The target is human EF-hand calcium-binding domain-containing protein 10.

Target sequence: METSSRELQAAEYLEKHQIKEVVSYLTSALLFFRPEKPKEYLISLLERLRIAKVTGVAFPFFMDNSNIVAMFEMMDSSGRGTISFVQYKEALKTLGLCTEDEDLQDDGHKITLDKFKEEVNKRMKEI

Starting binder sequence: SRYMKTFEKMLLEGAMVPVEEDDPDEAEKKIEETLEKVVKENFKGGDDEELEFLEMLAEIAVRIMKIFMN

Folding the sequences together gives this model.
Amino acid sequence: METSSRELQAAEYLEKHQIKEVVSYLTSALLFFRPEKPKEYLISLLERLRIAKVTGVAFPFFMDNSNIVAMFEMMDSSGRGTISFVQYKEALKTLGLCTEDEDLQDDGHKITLDKFKEEVNKRMKEI
Amino acid sequence: SRYMKTFEKMLLEGAMVPVEEDDPDEAEKKIEETLEKVVKENFKGGDDEELEFLEMLAEIAVRIMKIFMN
């Protein structure tokens, strides 16, 4: 009973702080980016997490330029170099960079990789 | 894999320390000691690559626990 209570409290601590989600994020980043130095890469991600927690800034999960490019390439399956406005809006929502209350302007133009990267990086700085 | 189960054990064992220890500085020391013991217990006399990987997992677990203690 005492061992079970202690393990239950530890499990609640892990759930309270979403530590399993952090582990899932780190694992996904390793599998996706396949860095040559995995330990150093993971430590850099954890340093970004620590800074976000200390400063009260929302944690920007796993968005560097290579991540942004990979997401774009997955949406641009035909390799045309552009994505639709609908894909663009959904990508920003998935990244937590766009709320339901925000009116994104659809000027009718296709979204290039450069425009996608620029907007994601701009919004990441505002968090 | 078995390394993911070991990592989950490290996180669970590390999380038990803050449950029992209120002093953040003492908790940090105990977390490090606890996870070193987990590495030792789970290293079955394999090769240097296995030991290096287990030590990497323990270091990452320690860093995670330190982030969330305060």
């Amino acid at each position: 009973m005492e061992t079970s209570s202690r393990e239950l409290q530890a499990a609640e601590y892990l759930e309270k702080h979403q530590i399993k989600e952090v582990v899932s994020y780190l694992t996904s980043a390793l599998l996706f980016f396949r860095p040559e130095k995995p330990k150093e890469y993971l430590i850099s991600l954890l340093e970004r997490l620590r800074i976000a927690k200390v400063t009260g800034v929302a944690f920007p999960f796993f968005m560097d330029n290579s991540n942004i490019v990979a997401m774009f390439e997955m949406m641009d399956s035909s390799g045309r170099g552009t994505i639709s406005f609908v894909q663009y809006k959904e990508a920003l929502k998935t990244l937590g960079l766009c709320t339901e209350d925000e009116d994104l302007q659809d000027d009718g133009h296709k979204i290039t990789l450069d425009k996608f990267k620029e907007e994601v990086n701009k919004r990441m700085k505002e968090i | 894999s078995r390394y993911m189960k070991t990592f989950e054990k490290m996180l669970l064992e590390g999380a038990m320390v803050p449950v029992e220890e209120d002093d953040p500085d003492e908790a940090e020391k105990k977390i490090e000691e606890t996870l070193e013991k987990v590495v030792k217990e789970n290293f079955k006399g394999g090769d240097d690559e296995e030991l290096e990987f287990l030590e990497m997992l323990a270091e990452i677990a320690v860093r995670i626990m330190k982030i969330f203690m305060n």

All complex structures are predicted, and effects on binding are computed from their interfaces rather than measured.

The first variant combines the binder edits M65→L and F68→A, which essentially leave predicted binding as it was. Both lie in helix 3. Binder F68 rests against target H17, I19, V22, L49 and K53, whereas the small alanine reaches only Y13 and H17. Binder M65 packs against target Y13, while leucine just grazes Y13 and L14. The pose shifts, and the starting sequence remains the working design.

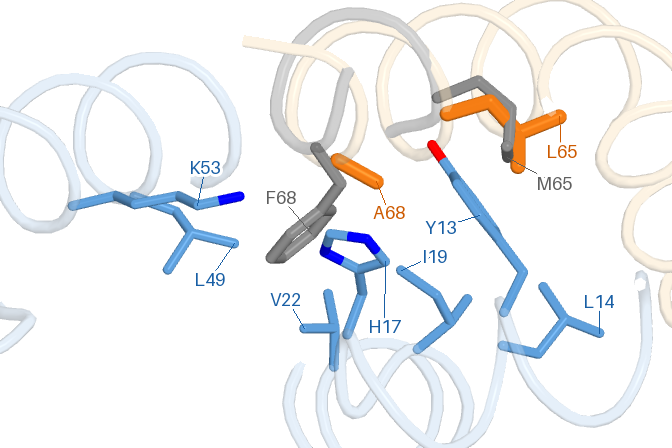
F68→A and M65→L, with old side chains in gray, new ones in orange, and target residues, including Y13, H17 and I19, in blue. Here and below, any dashes link polar atoms that lie close in one sampled model; the discussion ignores those that don't recur across predictions.

After E20→D, R63→F, I67→Q and M69→L, the modelled interface is plausibly less stable. No reliable pose emerges. Shortening binder E20 may strain its salt bridge with target R6, and polar glutamine may poorly replace I67 against target L46 and R50, but the effects cannot be separated.

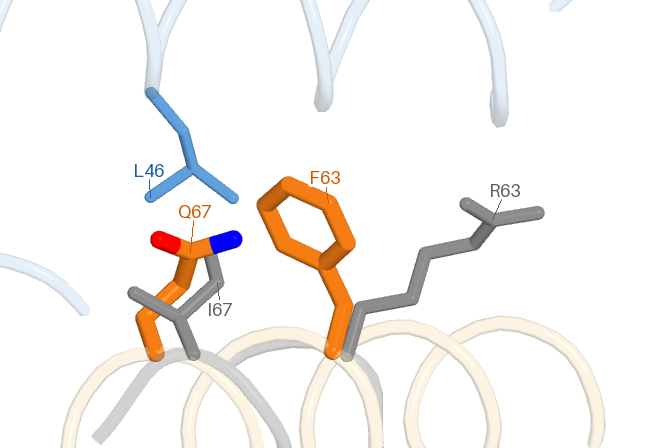
I67→Q and R63→F near target L46, with the old binder laid onto the new pose.

The set V19→N, I64→K, F68→Y and N70→H appears to impair predicted binding. The binder's placement becomes uncertain. One possible cause is the lysine, which puts a charge where binder I64 meets the hydrophobic target residues I19 and L46.

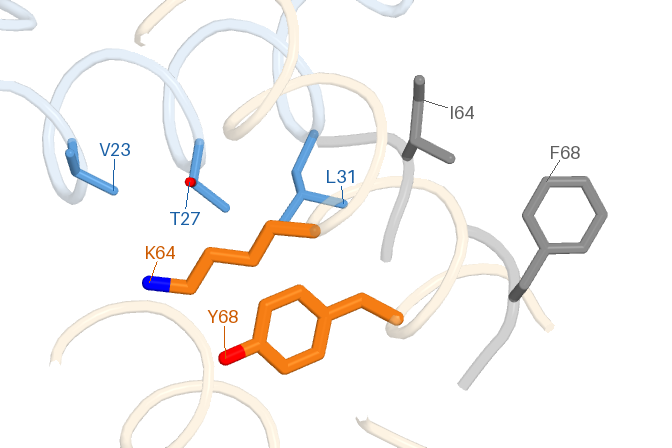
F68→Y and I64→K near target V23, T27 and L31, with the old binder superposed on the new pose.

What M65→L does on its own is boost predicted binding. Methionine's packing against target Y13 gives way to glancing contacts with Y13, L14 and I19, and binder R63 loses contact with target L46. The contacts do not explain the gain, although a less flexible hydrophobic side chain may be easier to seat here. This variant becomes the working design.

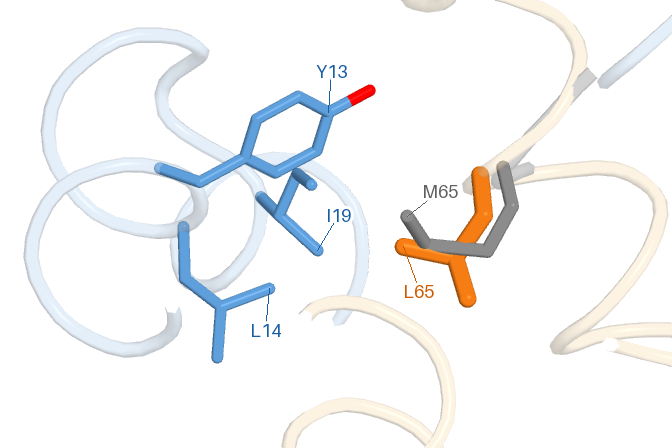
M65→L beside target Y13, L14 and I19.

With F68→P, the interface is predicted to be far less stable. In the working design, F68 lies against target H17, I19 and K53 and makes a backbone hydrogen bond to Y13. The variant cannot be placed reliably. Proline removes the aromatic ring and the backbone amide hydrogen together, which may unsettle the end of helix 3 in this sequence.

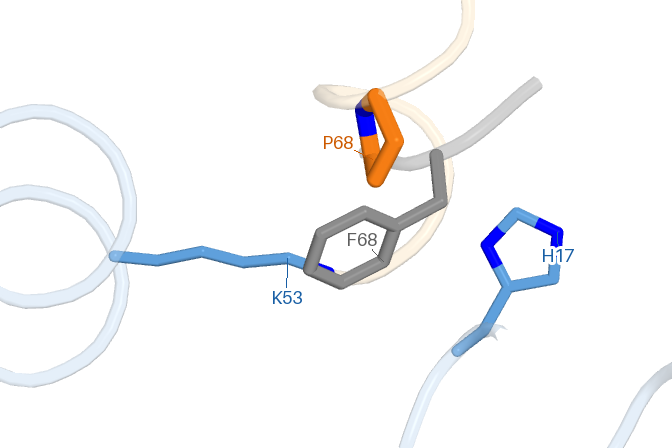
F68→P near target H17 and K53, with the old binder overlaid on the new pose.

M69→F appears to have no effect on predicted binding. Either side chain only brushes target Y13 from the end of helix 3, so the ring probably finds little surface to cover. Contacts elsewhere are both gained and lost, and the edit is not retained.

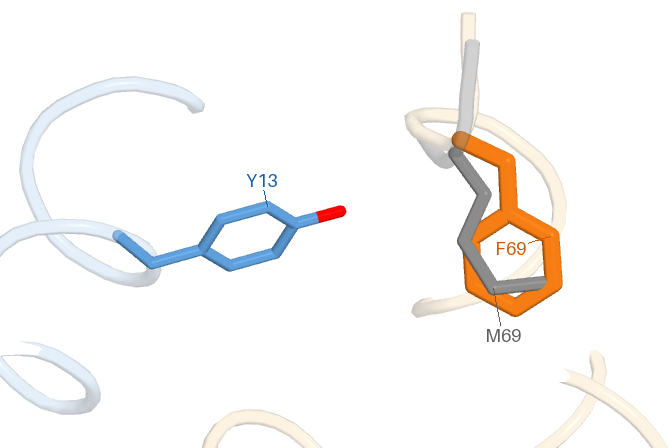
M69→F beside target Y13.

Together, L11→Y, M16→N, I60→Y and I64→V sharply reduce predicted binding. In helix 1, binder L11 covers target L14 and I19, and M16 lies along target R6, E7 and A10. In helix 3, binder I60 meets target L42 and L46, and I64 meets target I19, V22 and L46. The variant has no dependable pose. The tyrosines may crowd these largely hydrophobic sites, while asparagine and valine may underfill them.

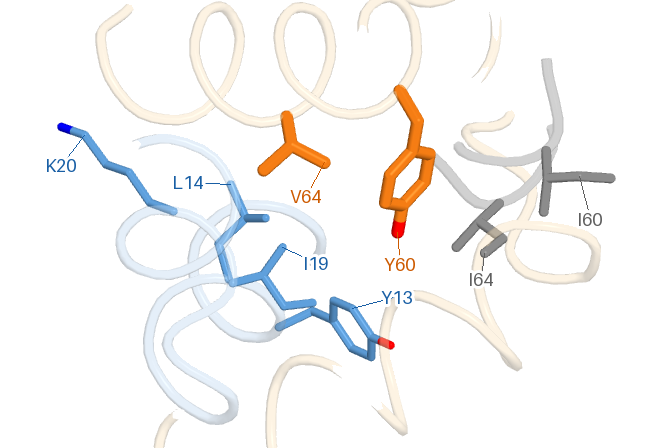
I64→V and I60→Y near target Y13, L14, I19 and K20, with the old binder laid onto the new pose.

After P18→V and F68→A, the modelled interface is plausibly more stable. Valine keeps proline's contact with target Y13 and restores a backbone amide hydrogen to helix 1. Alanine sits against target Y13 and H17, with backbone hydrogen bonds to Y13 and K53. Binder V19 now also touches target Y13, and binder I67 and M69 gain backbone hydrogen bonds to target K53 and Y13, respectively. Only P18→V distinguishes this sequence from the first variant, which merely matched the start, so valine probably drives the gain, at least alongside A68. Both edits join the working design.

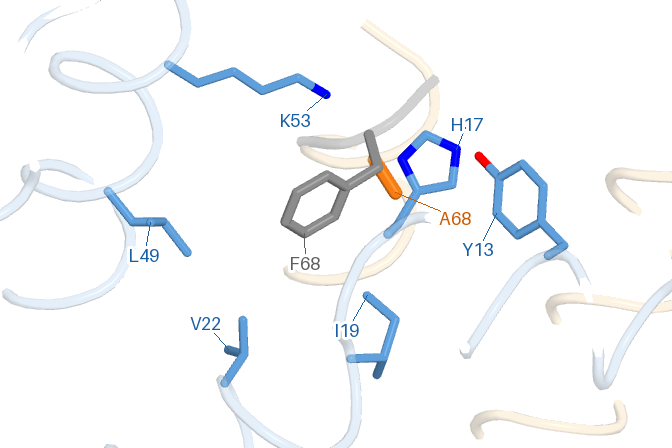
F68→A among target Y13, H17, I19, V22, L49 and K53.

F43→Y seems to make no difference to predicted binding. This binder loop position has no persistent contact with the target before or after, so the added hydroxyl presumably has no partner there. The edit is set aside.

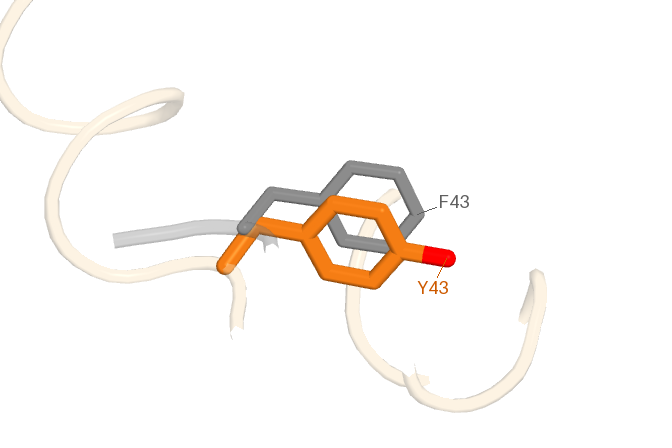
F43→Y, with no target residue close enough to draw.

What E20→Y does is slightly reduce predicted binding. Tyrosine still lies against target R6 from helix 1, but cannot form glutamate's salt bridge. This suggests that the negative charge adds modestly to packing alone, and E20 stays.

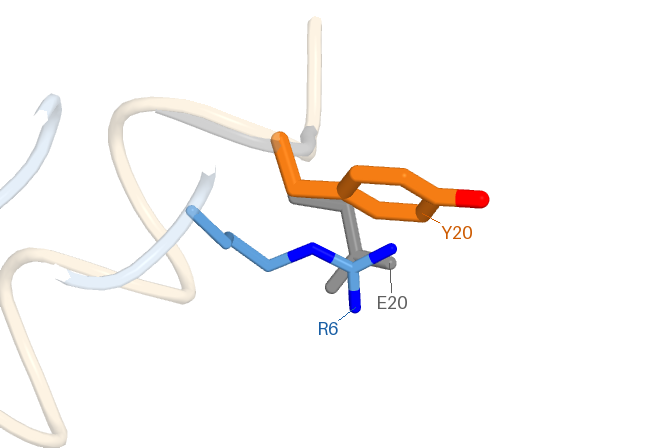
E20→Y beside target R6.

With R2→F, D22→P, D48→G and E55→Q, the modelled interface is plausibly as stable as before. None of these positions steadily engages the target in either form, which may be why their charges are dispensable. Some contacts lapse elsewhere, including the backbone hydrogen bond from binder A68 to target Y13. The working design is unchanged.

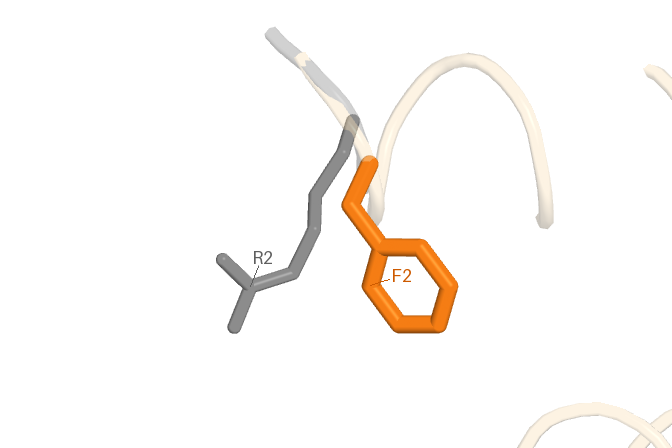
R2→F, with no target residue in drawing range.

The combination R2→F, L12→F, K66→M and A68→P appears to weaken predicted binding. Binder positions 2 and 66 make no steady target contact, and F12 meets target E7 and A10 as leucine does. Proline stays against target Y13 and H17 but lacks alanine's backbone hydrogen bonds. Binder E20 also loses its salt bridge to target R6, and binder L11 its contact with target L14. These losses may outweigh new contacts made by binder M16, I64 and L65.

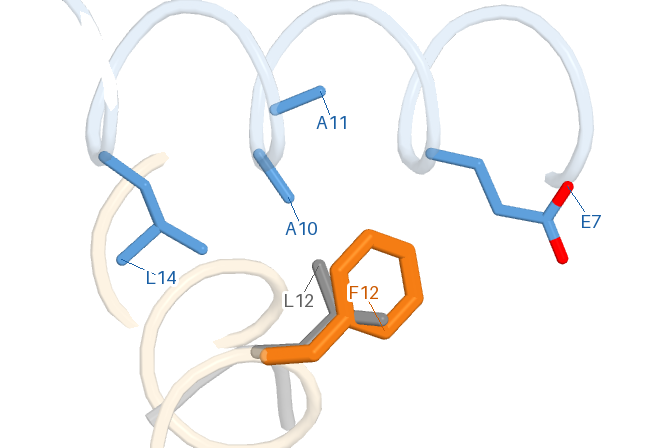
L12→F beside target E7, A10, A11 and L14.

The net effect of E49→K and A68→P is to reduce predicted binding. Binder position 49 has no lasting target contact with either charge. Proline again forfeits the backbone hydrogen bonds to target Y13 and K53, although binder L65 gains one to Y13. Proline is the likelier cause, but a longer-range effect of the charge reversal is not excluded.

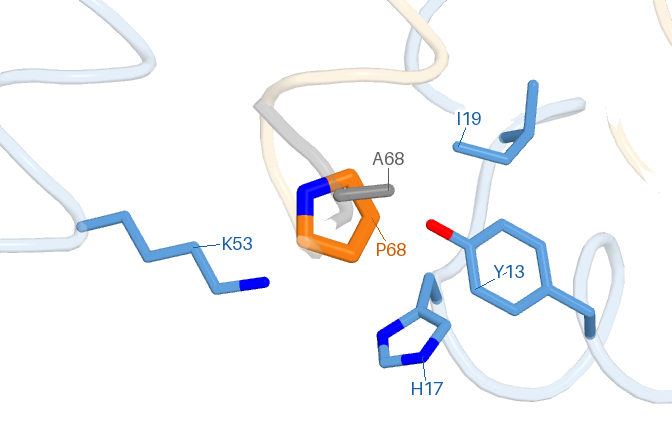
A68→P beside target Y13, H17, I19 and K53.

After L12→F, D22→P, F53→M and A68→P, the interface is predicted to be about as stable as before. Binder positions 22 and 53 stay out of steady contact, and P68 shows the same loss of hydrogen bonds. Here, however, binder F12 extends to target A11 and binder I67 packs against target K53, which may compensate. None of the edits is carried forward.

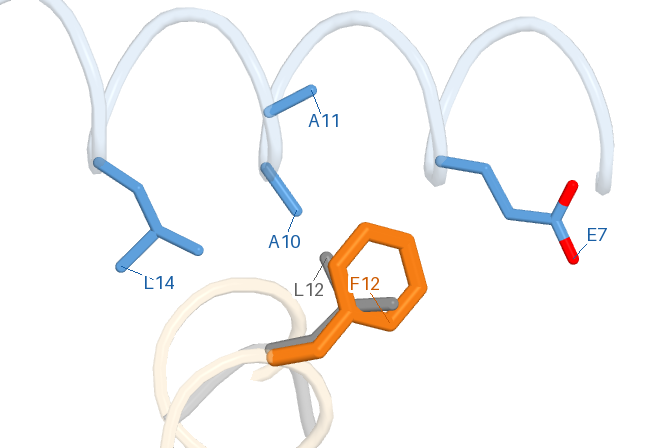
L12→F with target E7, A10, A11 and L14.

Pairing F43→Y with E52→K appears not to affect predicted binding. Neither the loop residue nor the helix 3 residue holds a contact with the target, before or after. Helix 1 loses some packing against target E7, L14 and V23 without evident cost, and the working design stands.

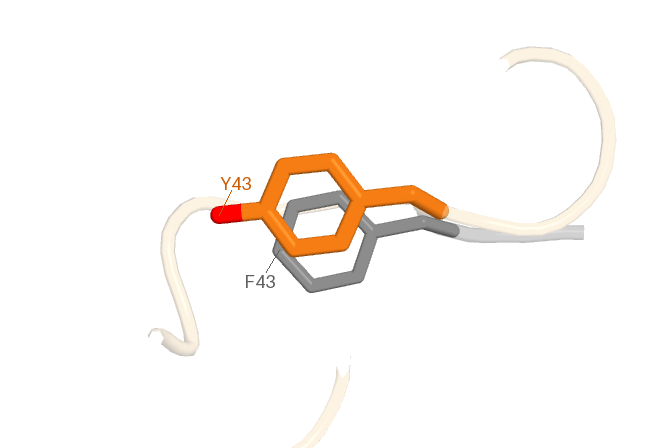
F43→Y, with no target residue near enough to show.

What R63→Y and A68→P do is lower predicted binding. Binder R63 touches target I43, and tyrosine extends this to L46 and E47. However, binder I60 and I67 both lose target L46, and proline again gives up alanine's hydrogen bonds. The ring may displace its neighbors from L46, although its effect is not isolated from that of proline.

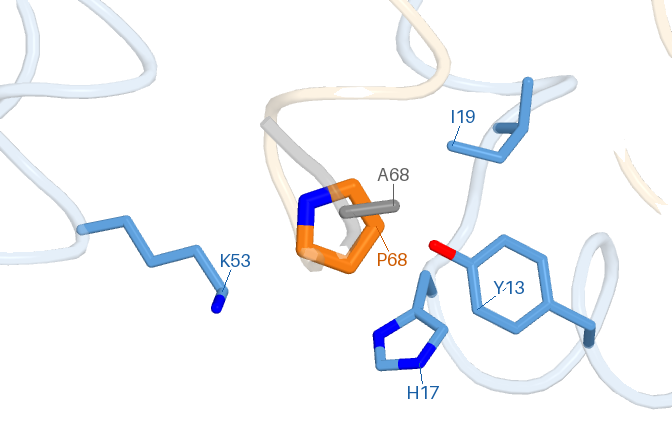
A68→P with target Y13, H17, I19 and K53.

With G14→A, D25→E, E55→Q and K66→M, the modelled interface is plausibly more stable. None of these residues, spread over all three helices, steadily contacts the target in either form. Binder L65 nevertheless settles against target Y13 and L14, while binder E59 loses its packing against target K39. Alanine and glutamate favor helices more than glycine and aspartate do, so the benefit may come from a steadier fold, though no single edit can be credited. All four enter the working design.

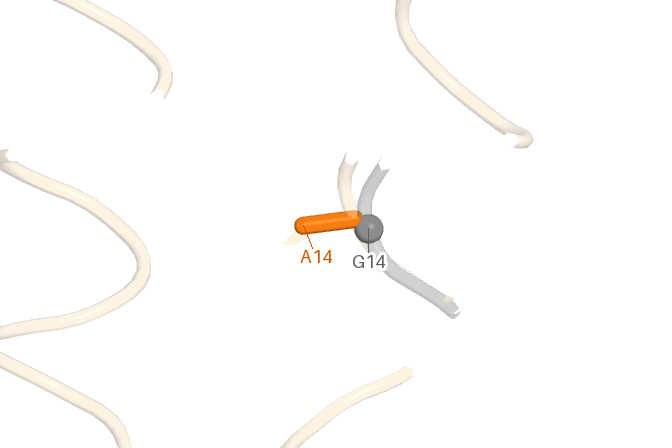
G14→A, with no target residue close enough to draw.

F7→Y with R63→I appears to impair predicted binding severely. In the working design, F7 rests on target V23 and R63 lies across target I43 and L46. The variant yields no trustworthy pose. A hydroxyl may be poorly tolerated against target V23, or isoleucine may lack arginine's reach.

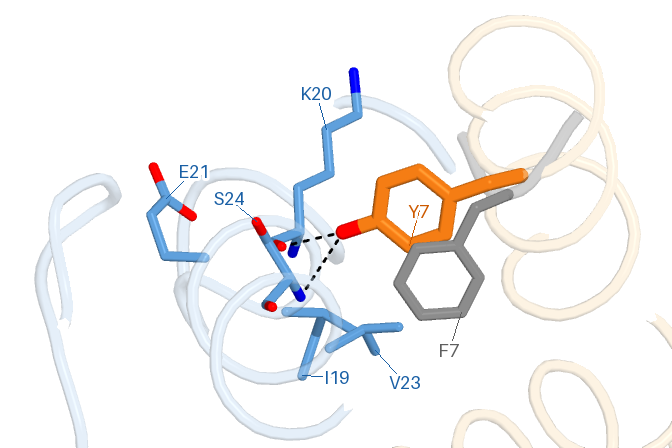
F7→Y near target I19, K20, E21, V23 and S24, with the old binder superposed on the new pose.

The best design overall carries G14→A, P18→V, D25→E, E55→Q, M65→L, K66→M and F68→A. It is predicted to bind far better than the starting design, with moderate confidence in the modelled interface.

Final binder sequence: SRYMKTFEKMLLEAAMVVVEEDDPEEAEKKIEETLEKVVKENFKGGDDEELEFLQMLAEIAVRILMIAMN

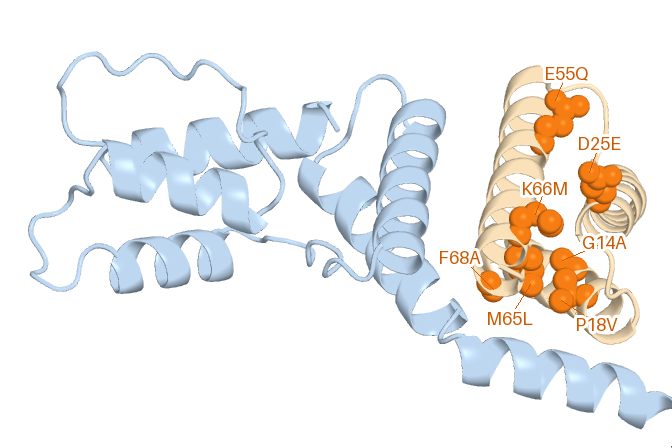
The final complex, with the target in pale blue, the binder in pale orange, and side chains that differ from the start as orange spheres.

The predictions favor a binder that presents hydrophobic faces on helices 1 and 3. In helix 1, F7 covers target V23, L11 meets target L14 and I19, and L12, A15 and M16 surround target A10. Binder V18 and V19 lie against target Y13, with valine apparently preferred over proline at 18. In helix 3, aliphatic side chains at 60, 64 and 67 gather around target L46, and leucine is favored over methionine at 65, beside target Y13 and L14. The long side chain of binder R63 spans target I43 and L46.

Polar contacts complete the interface. Acidic binder residues at 20 and 59 pair with target R6 and K39, and the end of helix 3 makes backbone hydrogen bonds to target Y13 and K53, for which alanine at 68 suffices. Helix-favoring residues away from the interface may also help. The predictions mildly disfavor replacing the acid at 20 with tyrosine, and disfavor proline at 68 in most backgrounds. Tyrosine at 7, 11 or 60, lysine or valine at 64, glutamine at 67 and replacements of R63 also warrant caution, although each is seen only in combination with other edits.